Biochemist: The target is a DUF3990 domain-containing protein: MNVLAFHGTGLSNYENIVKTKSFSFKRRDDHWLGNGVYFFVDDFERAKRWAEGNRPDKNTAPVVIETKFEFKQGELLDLDKSDGLKKLNDFARNFKTELQRKRVLINNTDEHKFHCKLLDAFVYRNKKYKAVCRTMNSSGNPVIGASGFVPLAKQLNIVEANIINICGLKLHSV

The starting minibinder is: SRLKFTKLYSKRVRNRDSGNRYNVEVYRMGDDDDDDDEDQKEIVILNLDDPDNDLDMIFTDDKDEIESIIDELR

Computed backbone of the complex, before any changes:
């Protein structure tokens, strides 16, 4: 299964990725699809807007990194599909049950924090998966155009960063 | 197979600067089928952050990383 992916960032961050031959990320407790390297699927313009507004190095130019991924059967957890979502739901039920049995308090004050823990546990337990994807609403107050349709974005989290082909990255100026 | 947490140890830690108390619990995340997966060292760190009531979990099999996390809470 071939996936075309785009990552919005700053020019200095791109140069560091090439120099170190490593796509690093900062570990957080609130990533929606768990910890890893995030891309937009098939949507250059979403990655461009991200780079313009949210790039980590604001004092260098915004850029978009293009790459492709090839996933073997069972390497991609696609939460837009019923079978992918069922696997995560079955794991989540067991995960919650075990936390309760150990009397560990589950705090759901931030939905992103729970989802991050769940996905991190899932991929740690199920190491065959190299990526997780899901179509997500735009965060904050999205601009709803004249059509009335809410903007969506398909996001891809690469949980195994070593599958990213650094030599094959294509850089786009914004 | 069903997910099973096996408790390895727990430790109470007091931060010297804030005075906050943390209960750090370490588990092995494995199966309930009695198989011993000693070749796969799955260690789960549960760090219960009392001020926010947030569950903080780190998934690692690196024992030096676990000790570093505990030291940072002090």
């Amino acid at each position: 299964m071939n996936v075309l992916a785009f990552h919005g960032t700053g020019l200095s961050n791109y140069e560091n990725i090439v120099k170190t031959k490593s796509f690093s990320f900062k570990r957080r407790d609130d990533h929606w699809l768990g910890n890893g390297v995030y891309f937009f699927v098939d949507d250059f313009e979403r990655a461009k807007r991200w780079a313009e507004g949210n790039r980590p190095d604001k004092n260098t130019a915004p850029v978009v990194i293009e790459t492709k991924f090839e996933f073997k059967q069972g390497e991609l957890l696609d939460l837009d599909k019923s079978d992918g979502l069922k696997k995560l739901n079955d794991f989540a039920r067991n995960f919650k049950t075990e936390l309760q049995r150990k009397r560990v308090l589950i705090n759901n004050t931030d939905e992103h924090k729970f989802h991050c823990k769940l996905l991190d546990a899932f991929v740690y337990r199920n190491k065959k998966y190299k990526a997780v994807c899901r179509t997500m609403n735009s965060s904050g107050n999205p601009v709803i155009g004249a059509s009335g349709f809410v903007p969506l974005a398909k996001q891809l989290n690469i949980v195994e960063a070593n599958i990213i082909n650094i030599c094959g990255l294509k850089l786009h100026s914004v | 197979s069903r997910l099973k947490f096996t408790k390895l140890y727990s430790k109470r830690v007091r931060n010297r600067d804030s005075g906050n108390r943390y209960n750090v619990e370490v588990y092995r995340m494995g199966d309930d089928d009695d198989d011993d997966d000693e070749d796969q060292k799955e260690i789960v760190i549960l760090n219960l952050d009392d001020p926010d009531n947030d569950l903080d979990m780190i998934f690692t099999d690196d024992k030096d990383e676990i000790e570093s996390i505990i030291d940072e809470l002090r």

Structural biologist: Every structure and binding effect here is a computed prediction, not a measurement.

Biochemist: The first candidate is N53H+D54E+F59Y. Binder Asn53 grazes target Asn107, Asp54 forms a salt bridge with Lys113, and Phe59 rests on Asp120, Ala121 and Tyr124. Should I worry about binding?

Structural biologist: Yes, it is predicted to worsen. No reliable pose emerges, so I can't single out a mutation.

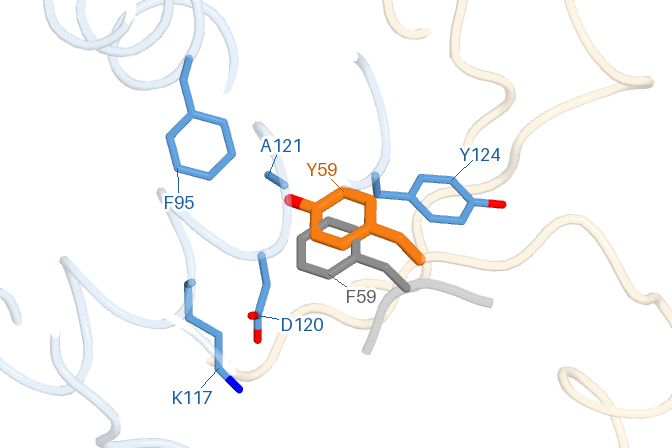
F59Y near target Asp120, Ala121 and Tyr124, with the old side chain gray, the new orange and target residues blue. Dashes in these pictures mark polar contacts in a single prediction; a bond that most other predictions lack is treated as absent in the text.

Biochemist: Predict how L3G+Y27M+F59L affects complex formation. Besides Phe59, it replaces binder Leu3, which lies against target Phe91, Asn94 and Phe95, and Tyr27, against Lys102.

Structural biologist: It is predicted to be disfavoured, with the placement uncertain. All three side chains shrink, probably sacrificing buried surface.

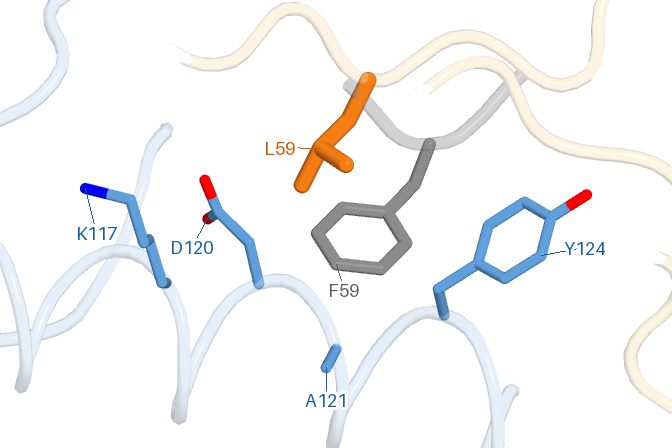
F59L, overlaid on the parent's pose, near target Ala121 and Tyr124.

Biochemist: Up, down or flat after F5G+D52Q? Binder Phe5 contacts target Phe95, Glu98, Leu99 and Lys102, with backbone hydrogen bonds to Glu98 and Lys102. Asp52 brushes Asn107.

Structural biologist: Down, in the prediction, without a dependable pose. Glycine removes the packing side chain and may loosen the first strand.

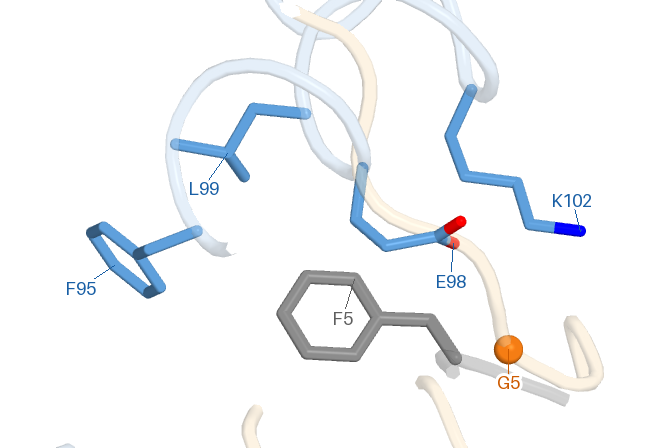
F5G, overlaid on the parent's pose, beside target Phe95, Glu98, Leu99 and Lys102.

Biochemist: How does F5M+F59L rank against the parent? It replaces both of those binder rings on the target's helices.

Structural biologist: Below it in predicted binding, and the pose is again unresolved. Both replacements are hydrophobic, so that property alone seems insufficient.

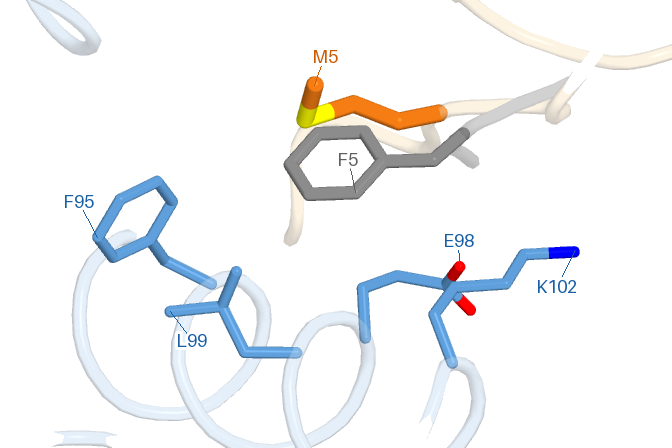
F5M, overlaid on the parent's pose, near target Phe95 and Leu99.

Biochemist: Might F5L+Q40D harm binding? Binder Phe5 sits by target Phe95 and Leu99, while Gln40 has no lasting contact.

Structural biologist: No, binding is predicted to improve, making this the parent. Leu5 keeps both backbone bonds and packs against target Glu98 and Lys102, while Asp40 has no steady partner. Binder Ile58 gains target Arg27, though Met29 leaves Tyr124. Leucine may seat the strand better, but the two mutations can't be separated.

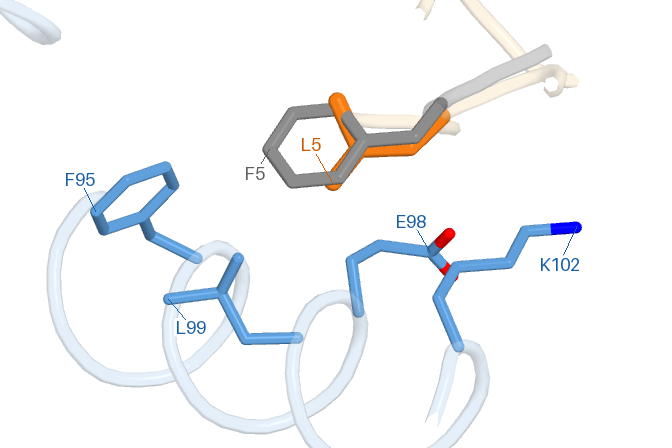
F5L beside target Phe95, Glu98, Leu99 and Lys102.

Biochemist: What does E25Q+Y27L+M57N do to complex formation? Binder Glu25 skims target Val104, Tyr27 meets Lys102, and Met57 nestles against Phe95, Leu99 and Lys117.

Structural biologist: It is predicted to be strongly disfavoured, with no trustworthy pose. I suspect Asn57, since a short polar amide suits that greasy patch poorly.

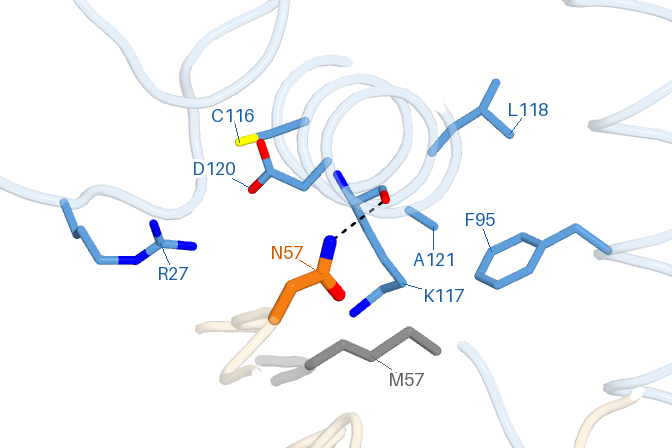
M57N near target Phe95, Lys117 and Ala121.

Biochemist: Which way does binding go with D31F+I58R+F59Y? Binder Asp31 pairs with target Arg125, Ile58 leans on Arg27, and Phe59 covers Ala121 and its neighbours.

Structural biologist: Down, as modelled. Tyr59 keeps its packing and hydrogen-bonds to the backbone of target Lys117, but Arg58 faces Arg27's like charge. Phe31 trades the salt bridge for packing on Phe91 and Arg125, and binder Met29 and Gly30 release Arg125. Losing that anchor may outweigh the gains.

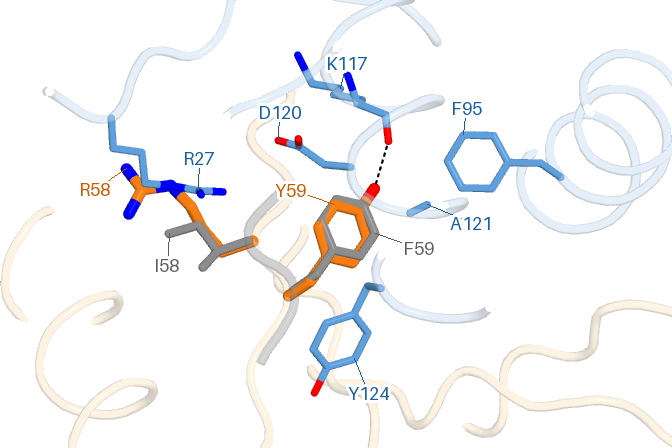
F59Y and I58R with target Arg27, Lys117 and Tyr124.

Biochemist: Where does L3I+L5A rank? Binder Leu3 now touches target Phe91, Phe95 and Arg125, and Leu5 holds Glu98 and Lys102.

Structural biologist: Far below the parent in predicted binding, with no credible pose. Alanine may be too small, and isoleucine's branching may fit badly.

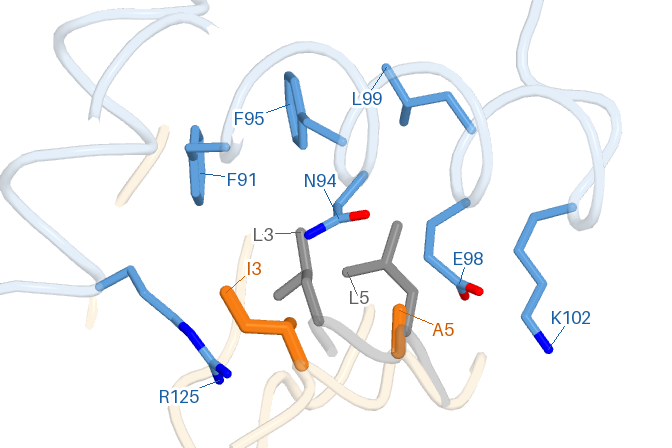
L3I and L5A, overlaid on the parent's pose, near target Phe91, Phe95 and Glu98.

Biochemist: Is Y27F+L55V+I58R a risk to binding? Binder Tyr27 contacts target Lys102, Leu55's backbone bonds to Lys117, and Ile58 contacts Arg27.

Structural biologist: No, it should enhance it, and it becomes the parent. Phe27 keeps target Lys102 and adds Val104, which Val55 also reaches while retaining its backbone bond. Arg58 packs against Arg27 despite their charges. Binder Asp54 gains a salt bridge to Lys117 and a bond to Asn107's backbone. Better hydrophobic cover for Val104 is a plausible explanation.

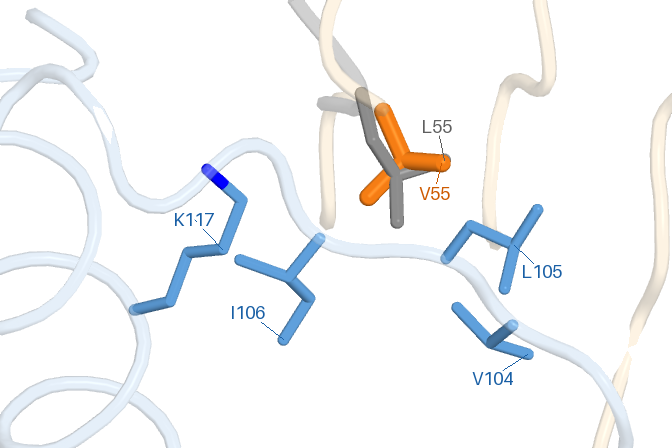
L55V beside target Val104, Leu105, Ile106 and Lys117.

Biochemist: Predict complex formation for E25R+K41F+F59Y. Binder Glu25 and Lys41 only graze target Val104 and Tyr124, respectively, while Phe59 packs against Asp120, Ala121 and Tyr124.

Structural biologist: It is predicted to be heavily disfavoured, and the binder shifts. Arg25 bonds to target Lys102's backbone, Phe41 finds no stable partner, and Tyr59 packs as before. Binder Met29 and Asp40 gain Tyr124, but Leu5 loses both backbone bonds and Phe27 loses Val104, probably the costlier changes.

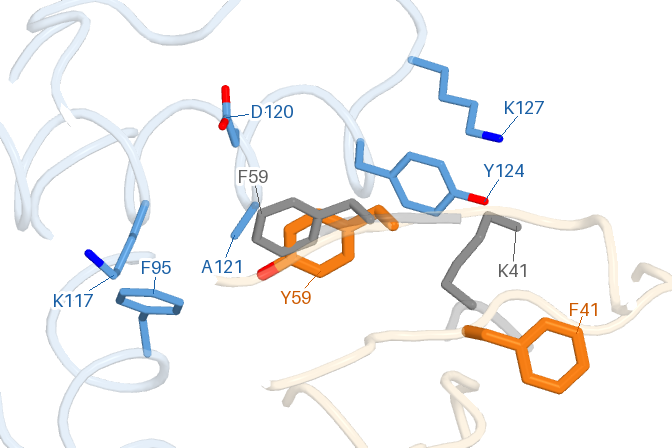
F59Y and K41F with target Ala121, Tyr124 and Lys127.

Biochemist: Up, down or flat for D31F+F59Y on this parent? Binder Asp31 still pairs with target Arg125, and Phe59 still rests on Tyr124.

Structural biologist: The prediction is down. Tyr59 again bonds to target Lys117's backbone. Phe31 touches Arg125 without balancing its charge, and binder Leu3 and Gly30 lose that arginine. This pair has now failed with and without a new Arg58, though I can't divide the blame between them.

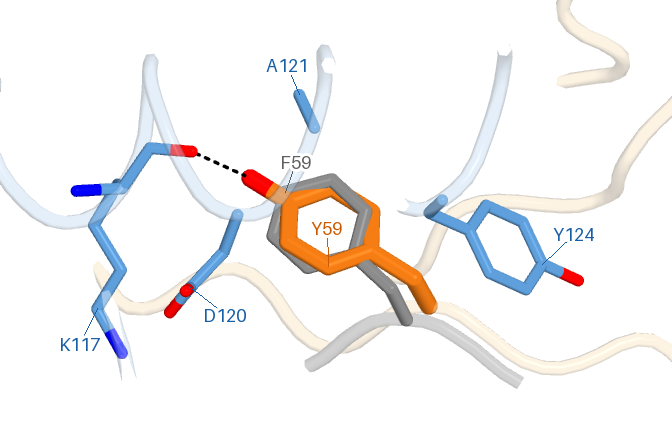
F59Y near target Lys117, Asp120, Ala121 and Tyr124.

Biochemist: How would you rank D31E+V55P? Binder Asp31 has its salt bridge, and Val55 touches target Val104 and bonds through its backbone to Lys117.

Structural biologist: Far below the parent, by prediction. Glu31 preserves the bridge to target Arg125. Pro55 contacts Leu105 and Ile106 instead of Val104, and the Lys117 bond disappears. Proline restricts the backbone, so a reshaped loop is the likelier cause.

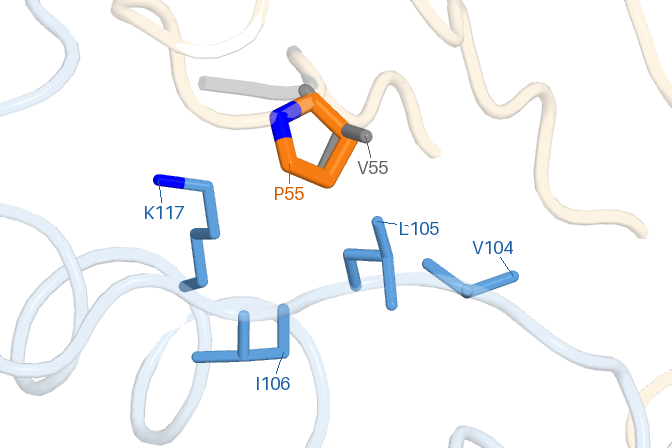
V55P beside target Val104, Leu105, Ile106 and Lys117.

Biochemist: Should S1Y+R2K+E25I worry me? Binder Ser1 brushes target Arg125, Arg2 lies on Asn94 near positive Arg101, and Glu25 skims Val104.

Structural biologist: Yes, predicted binding weakens. All three replacements make only glancing contact. Binder Leu5 and Ile43 gain target Phe95 and Asp56 pairs with Lys117, but Asp54 loses Asn107 and Lys117, and Val55 loses Val104. That loop's losses may matter, though the contacts don't reveal their cause.

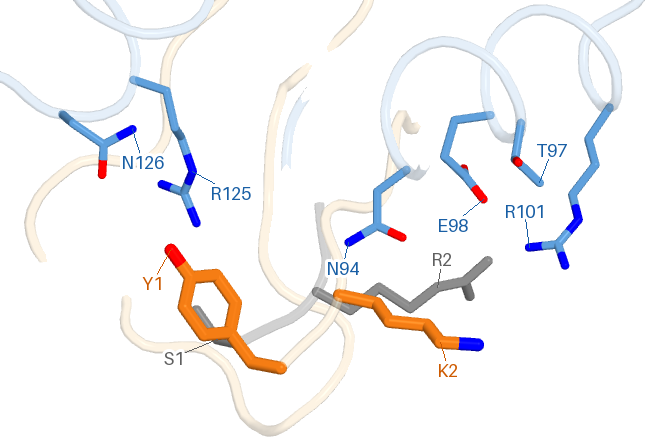
R2K and S1Y near target Asn94, Arg101 and Arg125.

Biochemist: What happens to complex formation with K4R+E42M? Binder Lys4 hardly reaches target Glu98, and Glu42 makes a backbone hydrogen bond to Tyr124.

Structural biologist: It is predicted to be strongly favoured, so this becomes the parent. Met42 packs against target Leu99, while Arg4 sits near like-charged Arg101. Binder Arg2 gains a backbone bond to Arg125, Asp40 hydrogen-bonds to Tyr124, and Met29 moves from Arg125 to Tyr124, though Leu5 loses its Lys102 bond. Methionine probably suits Leu99's nonpolar surroundings better than glutamate.

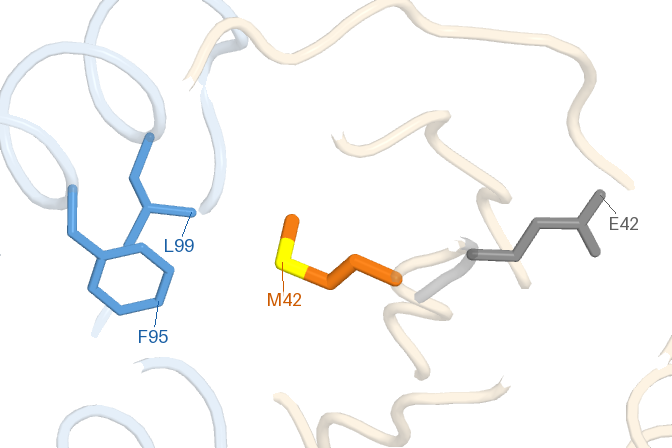
E42M near target Phe95 and Leu99, with the old binder overlaid on the new pose.

Biochemist: Does binding rise, fall or hold with S1Q+E25Q+M42E? Binder Ser1 and Glu25 lightly touch target Arg125 and Val104, and Met42 rests on Leu99.

Structural biologist: It falls steeply in the prediction. Both glutamines remain marginal, and Glu42 merely brushes target Tyr124. Binder Leu5 picks up Leu99, but Arg2 loses Arg125 and Asp40 loses Tyr124. Since Arg4 remains, this supports Met42's importance without isolating it.

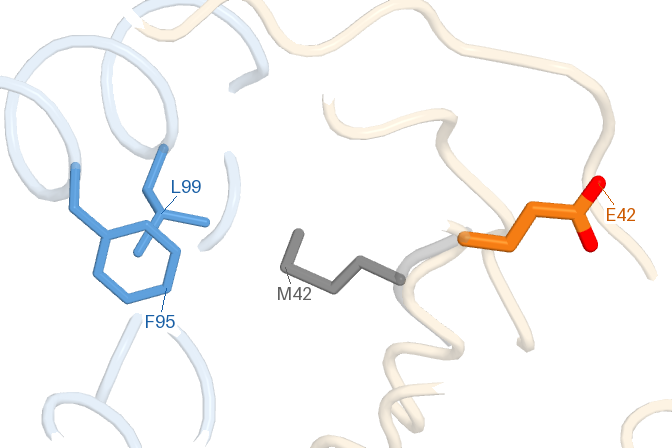
M42E near target Phe95 and Leu99.

Biochemist: Where does R4W+M29D stand against the parent? Binder Arg4 is close to target Arg101, and Met29 lies on Tyr124.

Structural biologist: Far below it in predicted binding. Trp4 packs against target Arg101, Asp29 bridges to Arg125, and binder Leu3 and Leu5 gain contacts. Yet Gly30 loses its backbone bond to Arg125, and Asp40 its salt bridge to Lys127. The new charge pair may not repay those losses and Met29's packing on Tyr124.

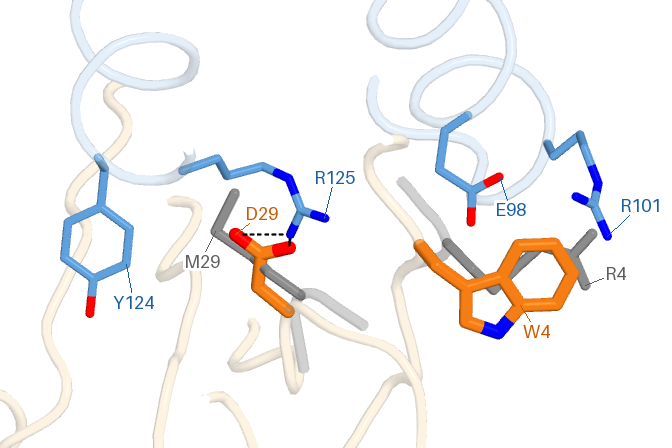
M29D and R4W with target Arg101, Tyr124 and Arg125.

Biochemist: Which design comes out best overall?

Structural biologist: The one carrying K4R+F5L+Y27F+Q40D+E42M+L55V+I58R, predicted to bind far better than the start, with a confidently modelled interface: SRLRLTKLYSKRVRNRDSGNRYNVEVFRMGDDDDDDDEDDKMIVILNLDDPDNDVDMRFTDDKDEIESIIDELR

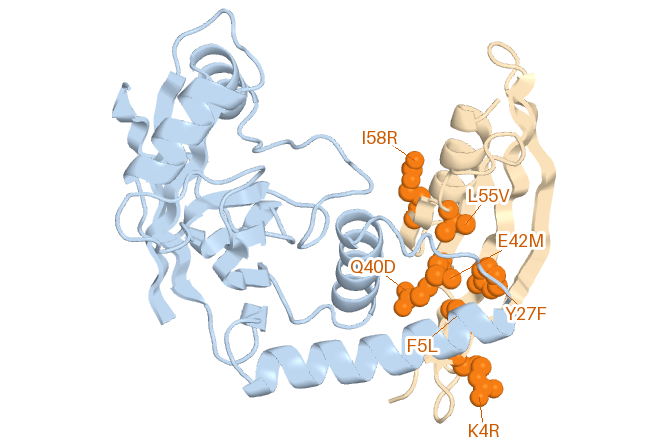
The final complex, with the target pale blue, the binder pale orange and mutated side chains as orange spheres.

Biochemist: So what does this target want from a binder?

Structural biologist: The predictions favour hydrophobic side chains along its helices: binder Leu3 on target Phe91 and Phe95, Leu5 on Glu98, Met42 and Met57 on Leu99, and Met29 and Phe59 on Tyr124. Binder Phe27 and Val44 cover target Val104.

Around these, they favour acids facing the target's basic residues: Asp31 with Arg125, Asp40 with Lys127, Asp54 with Lys117 and Asp56 with Arg27. Backbone hydrogen bonds also help, notably from binder Arg2 and Gly30 to Arg125 and from Val55 to Lys117. Like charges at binder positions 4 and 58 appear tolerated.

Although every candidate combines mutations, the predictions argue against tiny residues at binder positions 3 and 5, polar ones at 29, 42 and 57, proline at 55, losing the acid at 31, and replacing Glu25 or Phe59. An added contact seems worth little if it disturbs those already holding the binder in place.